# Side-chain changes in a minibinder against a (2Fe-2S) ferredoxin domain

The target is a (2Fe-2S) ferredoxin domain-containing protein from Pseudobdellovibrionaceae.

Target sequence: MLKNYNPKFTKGSLFICTKCGKDFSDPKPERAEKLKSDLRSDLKEIDAHKKIRVMTSGCLGLCQKDEQTFAYYPNYGEMEMLSTSDDFKTAKSDILTYIKTKL

Starting binder sequence: GPHLMKARFLRFFKSIPIEELSPEDARVLRKMIEGARVIDVDGIDPNLSEEDLVDAIAEKILMYVQDQGLRSADDIARFMNFIHAFEHYLDHN

Predicted starting complex, target first:
């Protein structure tokens, strides 16, 4: 592995899957991008936008019908793979609540 | 801009002495180099901050690496370690 360095984001990185969709034939990348944008804005309001990096990703290996999958990769500790509702409002709320438990 | 930053990613990844890496790290780095060559950055907003530009390009490289089958937790962690190293390089150059 490379030399030691300090991560720019102090807690970890969260990835929102762009490939989740109904029957995997109708992925919702626009939902993932909107979730990313909204969550980054929400984190900035509470001065946490430099603690958890919110990004989008391709398939995380756990795409589910009618769900929004995401993964959290902490700087220290084990990855967590999660899913929430495909409803935008519910997904945003669930992911934000999850993020707050990791701050 | 996006094309310049893509070139900086590629230059940095190619500068890493791959023969000194573990086989697992080398496998990820090879795919990141491939991704840095082939991703299309024309749709990326040229007015993004440097930090946001790095994220946008890293997202495209990550999608390429995942499409190549490197989707495990360890693969993603190794990917992010290389991104962190690149960001450190940018701060010092």
């Amino acid at each position: 592995m490379l030399k030691n360095y300090n991560p720019k984001f102090t807690k970890g990185s969260l990835f929102i899957c762009t490939k989740c969709g109904k029957d995997f034939s109708d992925p919702k990348p626009e939902r993932a991008e909107k979730l990313k944008s909204d969550l980054r804005s929400d984190l900035k309001e509470i001065d946490a936008h430099k603690k958890i990096r919110v990004m989008t990703s391709g398939c995380l290996g756990l795409c589910q019908k009618d769900e929004q999958t995401f993964a959290y990769y902490p700087n220290y500790g084990e990855m967590e793979m999660l899913s929430t509702s495909d409803d935008f409002k519910t997904a945003k709320s669930d992911i934000l609540t999850y993020i707050k438990t990791k701050l | 801009g996006p094309h310049l930053m893509k070139a900086r990613f590629l230059r940095f990844f190619k500068s890493i002495p791959i023969e000194e890496l573990s086989p697992e790290d080398a496998r990820v780095l090879r795919k990141m180099i491939e991704g840095a060559r082939v991703i299309d950055v024309d749709g990326i907003d040229p007015n993004l901050s440097e930090e946001d530009l790095v994220d946008a390009i890293a997202e495209k490289i990550l999608m390429y690496v995942q499409d190549q089958g490197l989707r495990s937790a360890d693969d993603i962690a190794r990917f992010m370690n290389f991104i962190h190293a690149f960001e450190h390089y940018l701060d010092h150059n």

None of these binders has been made or tested, so every structure and binding effect described here is computed.

## p.Glu59Asp + p.Ala73Pro + p.His84Asn

In helix 3 of the starting binder, Glu59 forms a salt bridge with target Lys36, lies against Met55 and Thr56, and hydrogen-bonds to the Thr56 backbone, close to the like-charged Glu33. In helix 4, Ala73 rests on target Met79, while His84 only grazes Pro7, Arg53 and Asn75.

With all three replaced, predicted binding is weaker, and the starting design remains the running best. The variant cannot be placed reliably on the target, so its contacts offer no explanation.

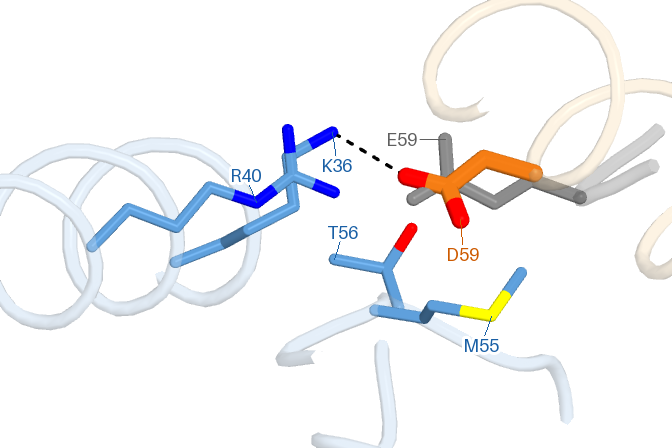
The p.Glu59Asp change beside target Lys36, Arg40, Met55 and Thr56, with the old side chain in gray, the new one in orange and target residues in blue. These views use one predicted model apiece and draw its polar contacts as dashes; only those that persist from model to model count as bonds in the text.

## p.His84Asn

This variant changes only binder His84, which brushes target Pro7, Arg53 and Asn75. Computed binding is about the same, and the change is not kept. Asn84 retains just a faint contact with Arg53, suggesting that neither polar side chain contributes much here.

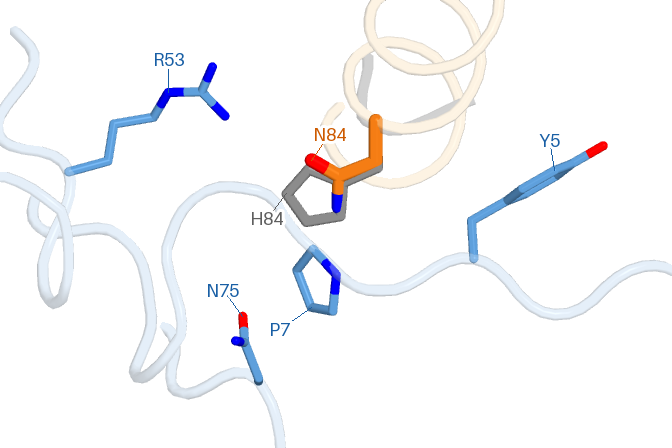
The p.His84Asn change near target Tyr5, Pro7, Arg53 and Asn75.

## p.Ser49Asp + p.Ala73Pro + p.His84Asn

Binder Ser49 sits in a loop without lasting target contact, Ala73 meets target Met79, and His84 is marginal to the interface. Computed binding goes up, and all three changes enter the running best.

Asp49 stays clear of the target, Pro73 still rests on Met79, and Asn84 skims Pro7 and Arg53. These contacts do not explain the gain. Proline can steady the beginning of a helix, but its effect cannot be separated from that of Asp49. Since the first variant also contains Pro73 and Asn84, Asp59 becomes the likeliest cause of that earlier loss.

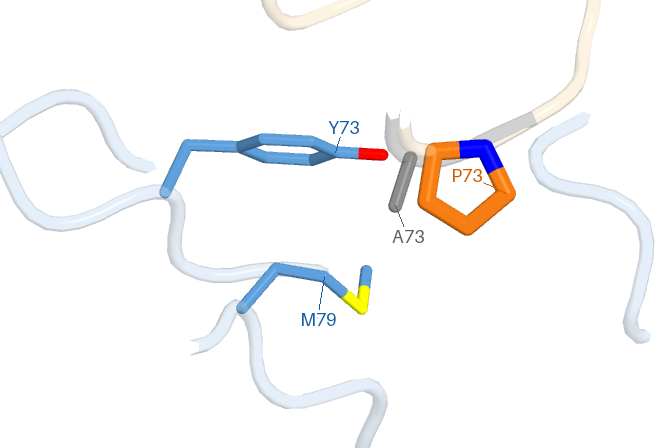
The p.Ala73Pro change beside target Tyr73 and Met79.

## p.Met80Leu

Met80, in binder helix 4, lies against target Phe15 and Arg53. Leucine gives stronger predicted binding and is carried forward.

Leu80 exchanges the Arg53 contact for contacts with Ser13 and Tyr73 while keeping Phe15. All three belong to target strands. A compact, branched hydrocarbon probably fits this partly aromatic surface better than the longer, more flexible methionine.

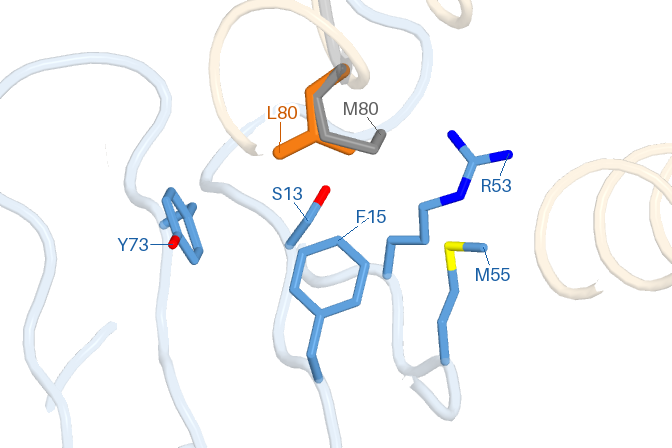
The p.Met80Leu change among target Ser13, Phe15, Arg53, Met55 and Tyr73.

## p.Ala85Tyr

The methyl group of Ala85, in binder helix 4, touches target Tyr5. Computed binding hardly moves with tyrosine in its place, so alanine stays. Tyr85 reaches Leu2 as well as Tyr5, but extra coverage of the target's N-terminal loop appears to be worth little.

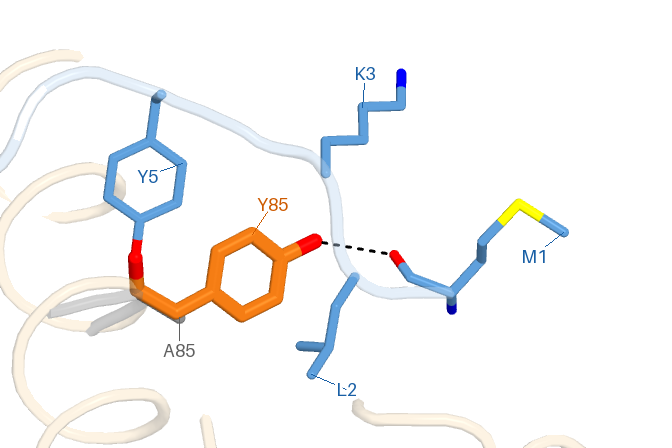
The p.Ala85Tyr change near target Met1, Leu2, Lys3 and Tyr5.

## p.Ala58Asn + p.Ile76Leu + p.Leu80Ile

Binder Ala58, in helix 3, grazes target Met55. In helix 4, Ile76 and Leu80 both cover target Phe15 and Tyr73, with Leu80 extending to Ser13. Computed binding goes down, and the running best is unchanged.

Asn58 and Leu76 keep their predecessors' partners, but Ile80 misses Ser13. Elsewhere, the salt bridges from binder Asp55 to target Arg53 and from binder Asp91 to target Lys8 disappear. Binder Met63 shifts from target Thr56 to Gly58, and new contacts join binder Glu51 to target Lys8 and the binder Pro73 backbone to target Tyr73. Altered branching may reseat the helices, although no single change can be blamed.

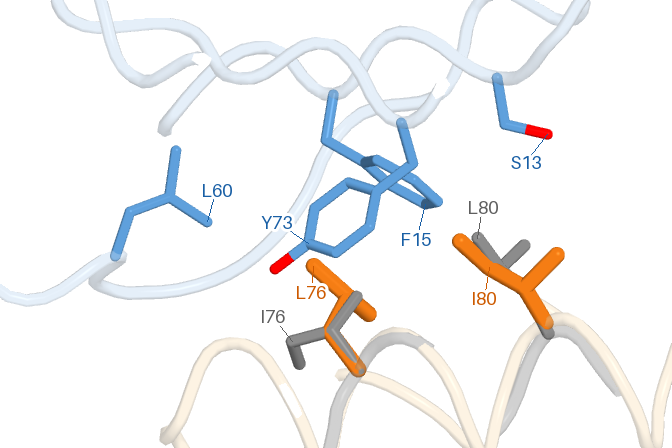
The p.Leu80Ile and p.Ile76Leu changes beside target Ser13, Phe15, Leu60 and Tyr73.

## p.Glu59Gln

Binder Glu59 pairs with target Lys36, touches Met55 and bonds to the Thr56 backbone, with the acidic Glu33 nearby. Predicted binding is weaker with glutamine, and glutamate is retained.

Gln59 hydrogen-bonds to Glu33 and Thr56, and binder Asn84 gains a hydrogen bond to target Arg53, but the Lys36 salt bridge is gone. Binder Met63 again moves from Thr56 to Gly58. Because glutamine is nearly the same size as glutamate, the result suggests that attraction to Lys36 outweighs repulsion from Glu33.

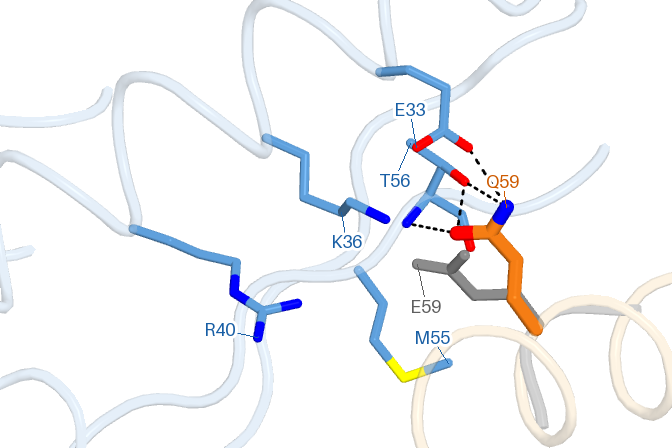
The p.Glu59Gln change among target Glu33, Lys36, Arg40, Met55 and Thr56.

## p.Pro73Leu + p.Asn84His + p.Ala85Glu

Along binder helix 4, Pro73 meets target Met79, Asn84 now rests against Pro7, and Ala85 touches Tyr5. Replacing them together makes computed binding go down, and none of the changes is kept.

Leu73 adds a contact with target Met81 and a backbone hydrogen bond to target Tyr73, while binder Met63 reaches Thr18. However, neither His84 nor Glu85 stays on the target. Lost contact with the N-terminal loop may be responsible, as may the loss of proline's rigidity.

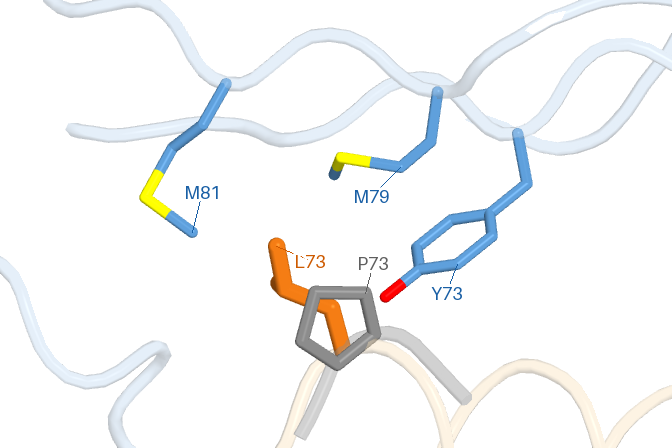
The p.Pro73Leu change beside target Tyr73, Met79 and Met81.

## p.Lys14Arg

Lys14, in binder helix 1, has no persistent partner on the target. Predicted binding is essentially unchanged by arginine, and lysine remains. Arg14 also stays off the target, and the swap preserves the positive charge, which probably explains the lack of effect.

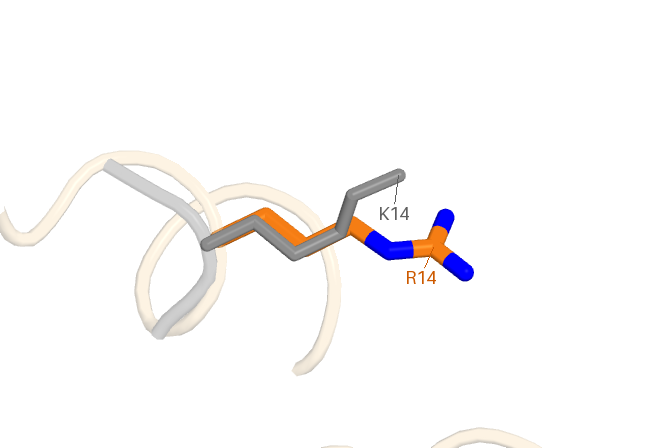
The p.Lys14Arg change, with no target residue near enough to be drawn.

## p.Glu59Asp + p.Met63Asn + p.Ala77Arg

In binder helix 3, Glu59 engages target Lys36, Met55 and the Thr56 backbone, and Met63 lies across Thr56 and Ser57. Ala77, in helix 4, just brushes target Tyr73. This combination has weaker predicted binding and is set aside.

Asp59 keeps the Lys36 salt bridge and hydrogen-bonds to Thr56, but no longer through that residue's backbone. Asn63 trades methionine's packing for a hydrogen bond to the Gly58 backbone. Arg77 lies along Tyr73 and bonds to the backbone of target Pro74 and Gly77. The shorter side chains in helix 3 plausibly cost more than arginine adds, though the effects are not separated.

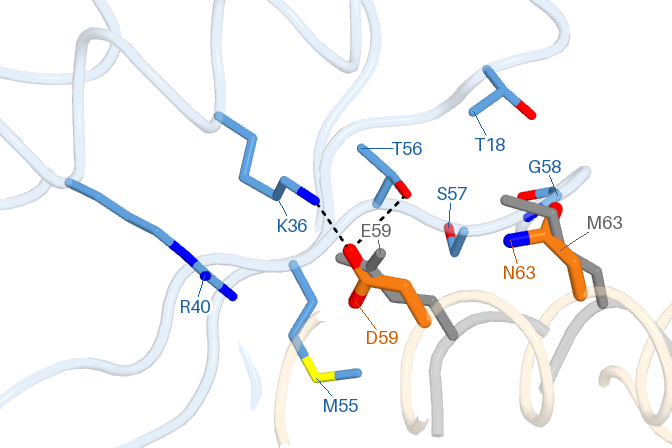
The p.Glu59Asp and p.Met63Asn changes near target Thr18, Lys36, Arg40, Met55, Thr56, Ser57 and Gly58.

## p.Ala77Lys

Binder Ala77, which scarcely reaches target Tyr73, is here changed alone. Computed binding goes up, and Lys77 joins the running best.

The lysine settles against Tyr73. Its long hydrocarbon stem can cover an aromatic ring while leaving the charged tip in water, a likely source of the gain. Arg77 makes a similar contact, which supports the idea that the previous variant's loss arises in helix 3.

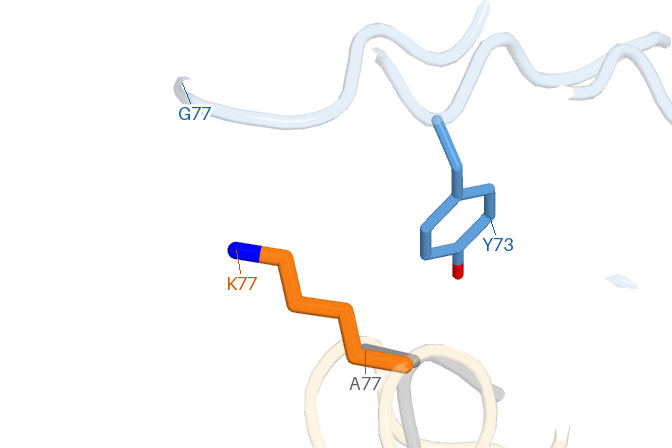
The p.Ala77Lys change beside target Tyr73 and Gly77.

## p.Phe82Val + p.Glu87Asp + p.Asp91Glu

In binder helix 4, Phe82 rests on target Leu2, Glu87 touches Lys8 and pairs with Arg53, and Asp91 pairs with Lys8. Computed binding stays about level, and the running best stands.

Val82 only grazes Leu2, Asp87 keeps both partners, and Glu91 loses its hold on the target. Meanwhile, binder Ile16 reaches Leu2 and binder Glu51 forms a salt bridge with Lys8, although Glu59 loses a bridge to target Arg40 that is present in the running best. Other binder residues may be compensating for the contacts lost along the target's N-terminal loop.

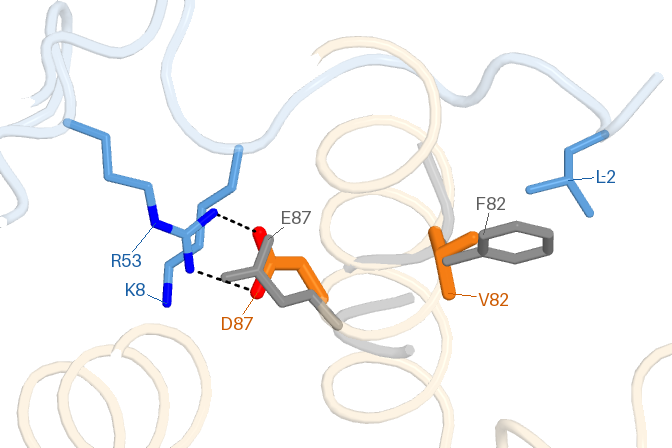
The p.Glu87Asp and p.Phe82Val changes near target Leu2, Lys8 and Arg53.

## p.Ala85Tyr with Lys77 present

Binder Ala85 still touches target Tyr5. Tyrosine leaves predicted binding much as it was and is not adopted. This time Tyr85 contacts only Tyr5, reinforcing the inference that a large ring offers no advantage over a methyl group here.

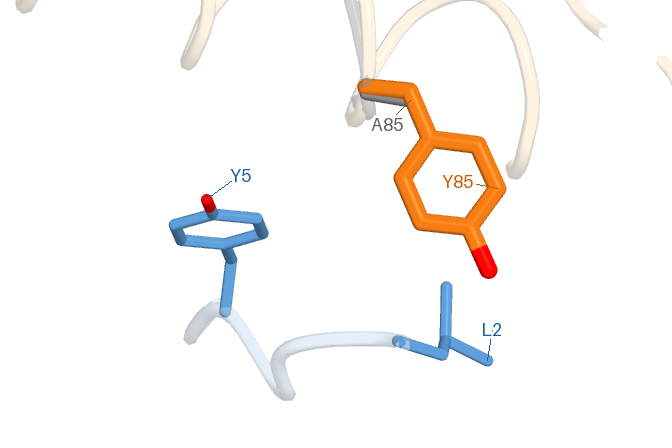
The p.Ala85Tyr change near target Leu2 and Tyr5.

## p.Glu59Gln with Lys77 present

Binder Glu59 now forms salt bridges with both Lys36 and Arg40 of the target helix, alongside its Met55 contact and Thr56 backbone bond. Computed binding goes down with glutamine, so the running best keeps glutamate.

Gln59 hydrogen-bonds to Lys36 and Thr56 and still touches Met55, but forms neither salt bridge. Binder Met63 also loses target Ser57. In both backgrounds, neutral hydrogen bonds appear to be an inadequate substitute for charge pairing.

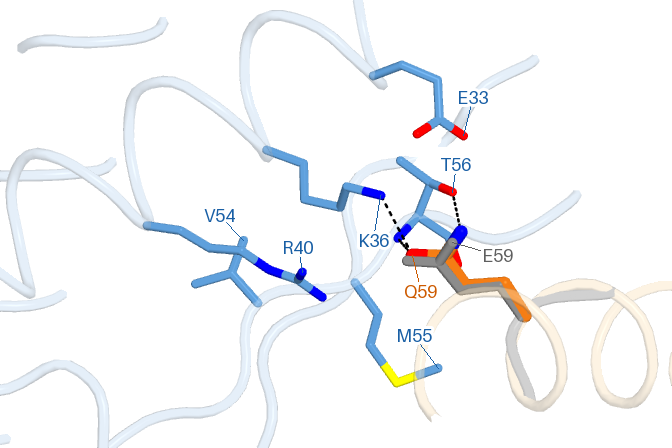
The p.Glu59Gln change among target Glu33, Lys36, Arg40, Val54, Met55 and Thr56.

## p.Lys14Arg with Lys77 present

Binder Lys14 remains without a steady target contact. Arginine makes no appreciable difference to computed binding and is not carried forward. Arg14 finds no partner either, consistent with a position outside the interface.

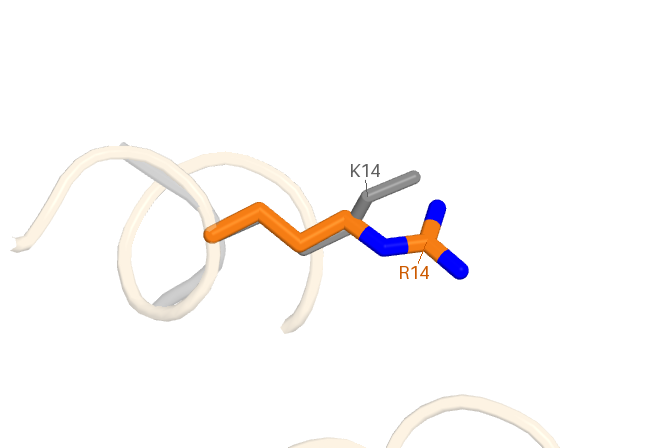
The p.Lys14Arg change, with no target residue within drawing distance.

## p.Glu59Met + p.Leu80Ile + p.Ile83Asn

Binder Glu59 holds target Lys36, Arg40 and the Thr56 backbone, Leu80 covers Ser13, Phe15 and Tyr73, and Ile83, in helix 4, skims Arg53. Predicted binding is much weaker, and the variant is dropped.

Met59 lies against Lys36, Met55 and Thr56 without the salt bridges or the backbone hydrogen bond. Ile80 again misses Ser13, Asn83 remains marginal, and binder Met63 loses Ser57. The large drop may reflect disruption of the charged and hydrophobic patches together, but each change's share is unknown.

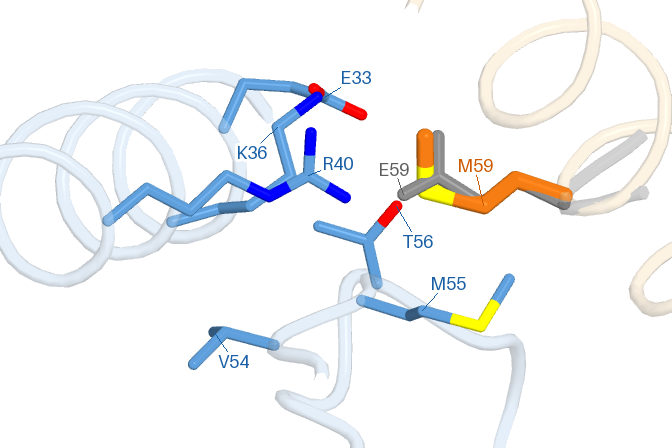
The p.Glu59Met change among target Glu33, Lys36, Arg40, Val54, Met55 and Thr56.

## What the predictions favor

The best design overall carries p.Ser49Asp + p.Ala73Pro + p.Ala77Lys + p.Met80Leu + p.His84Asn. Its interface is confidently modelled, and its predicted binding is much stronger than that of the starting design.

Final binder sequence: GPHLMKARFLRFFKSIPIEELSPEDARVLRKMIEGARVIDVDGIDPNLDEEDLVDAIAEKILMYVQDQGLRSPDDIKRFLNFINAFEHYLDHN

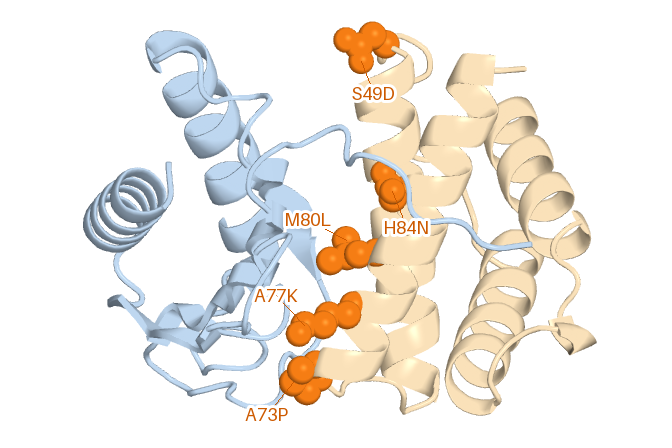
The final complex, with the target in pale blue, the binder in pale orange and side chains that differ from the start as orange spheres.

The predictions favor hydrophobic cover over the target's strands. Binder Leu62, Ile76 and Leu80 converge on target Phe15, and the latter two join Lys77 against Tyr73. Leucine at 80 and lysine at 77 have the clearest support, since each makes computed binding go up on its own. Binder Met63 covers target Thr18, Thr56 and Ser57, Gln66 bonds to the backbone of Gly58 and Cys59, and Pro73 rests on Met79. Pro73 and Asp49 are supported only in combination.

The target's basic residues call for acidic partners, notably glutamate at binder position 59, which reaches Lys36, Arg40 and the Thr56 backbone. Binder Asp55 pairs with target Arg40 and Arg53, Glu51 with Lys50, Glu87 with Arg53, and Asp91 with Lys8, although the end of helix 4 seems more tolerant of substitution.

The clearest thing to avoid is removing the charge at position 59. Asp59, Asn63, Ile80 and Glu85 also merit caution, as they occur only in combinations with weaker predicted binding. Tyrosine at 85 and arginine at 14 bring no computed benefit.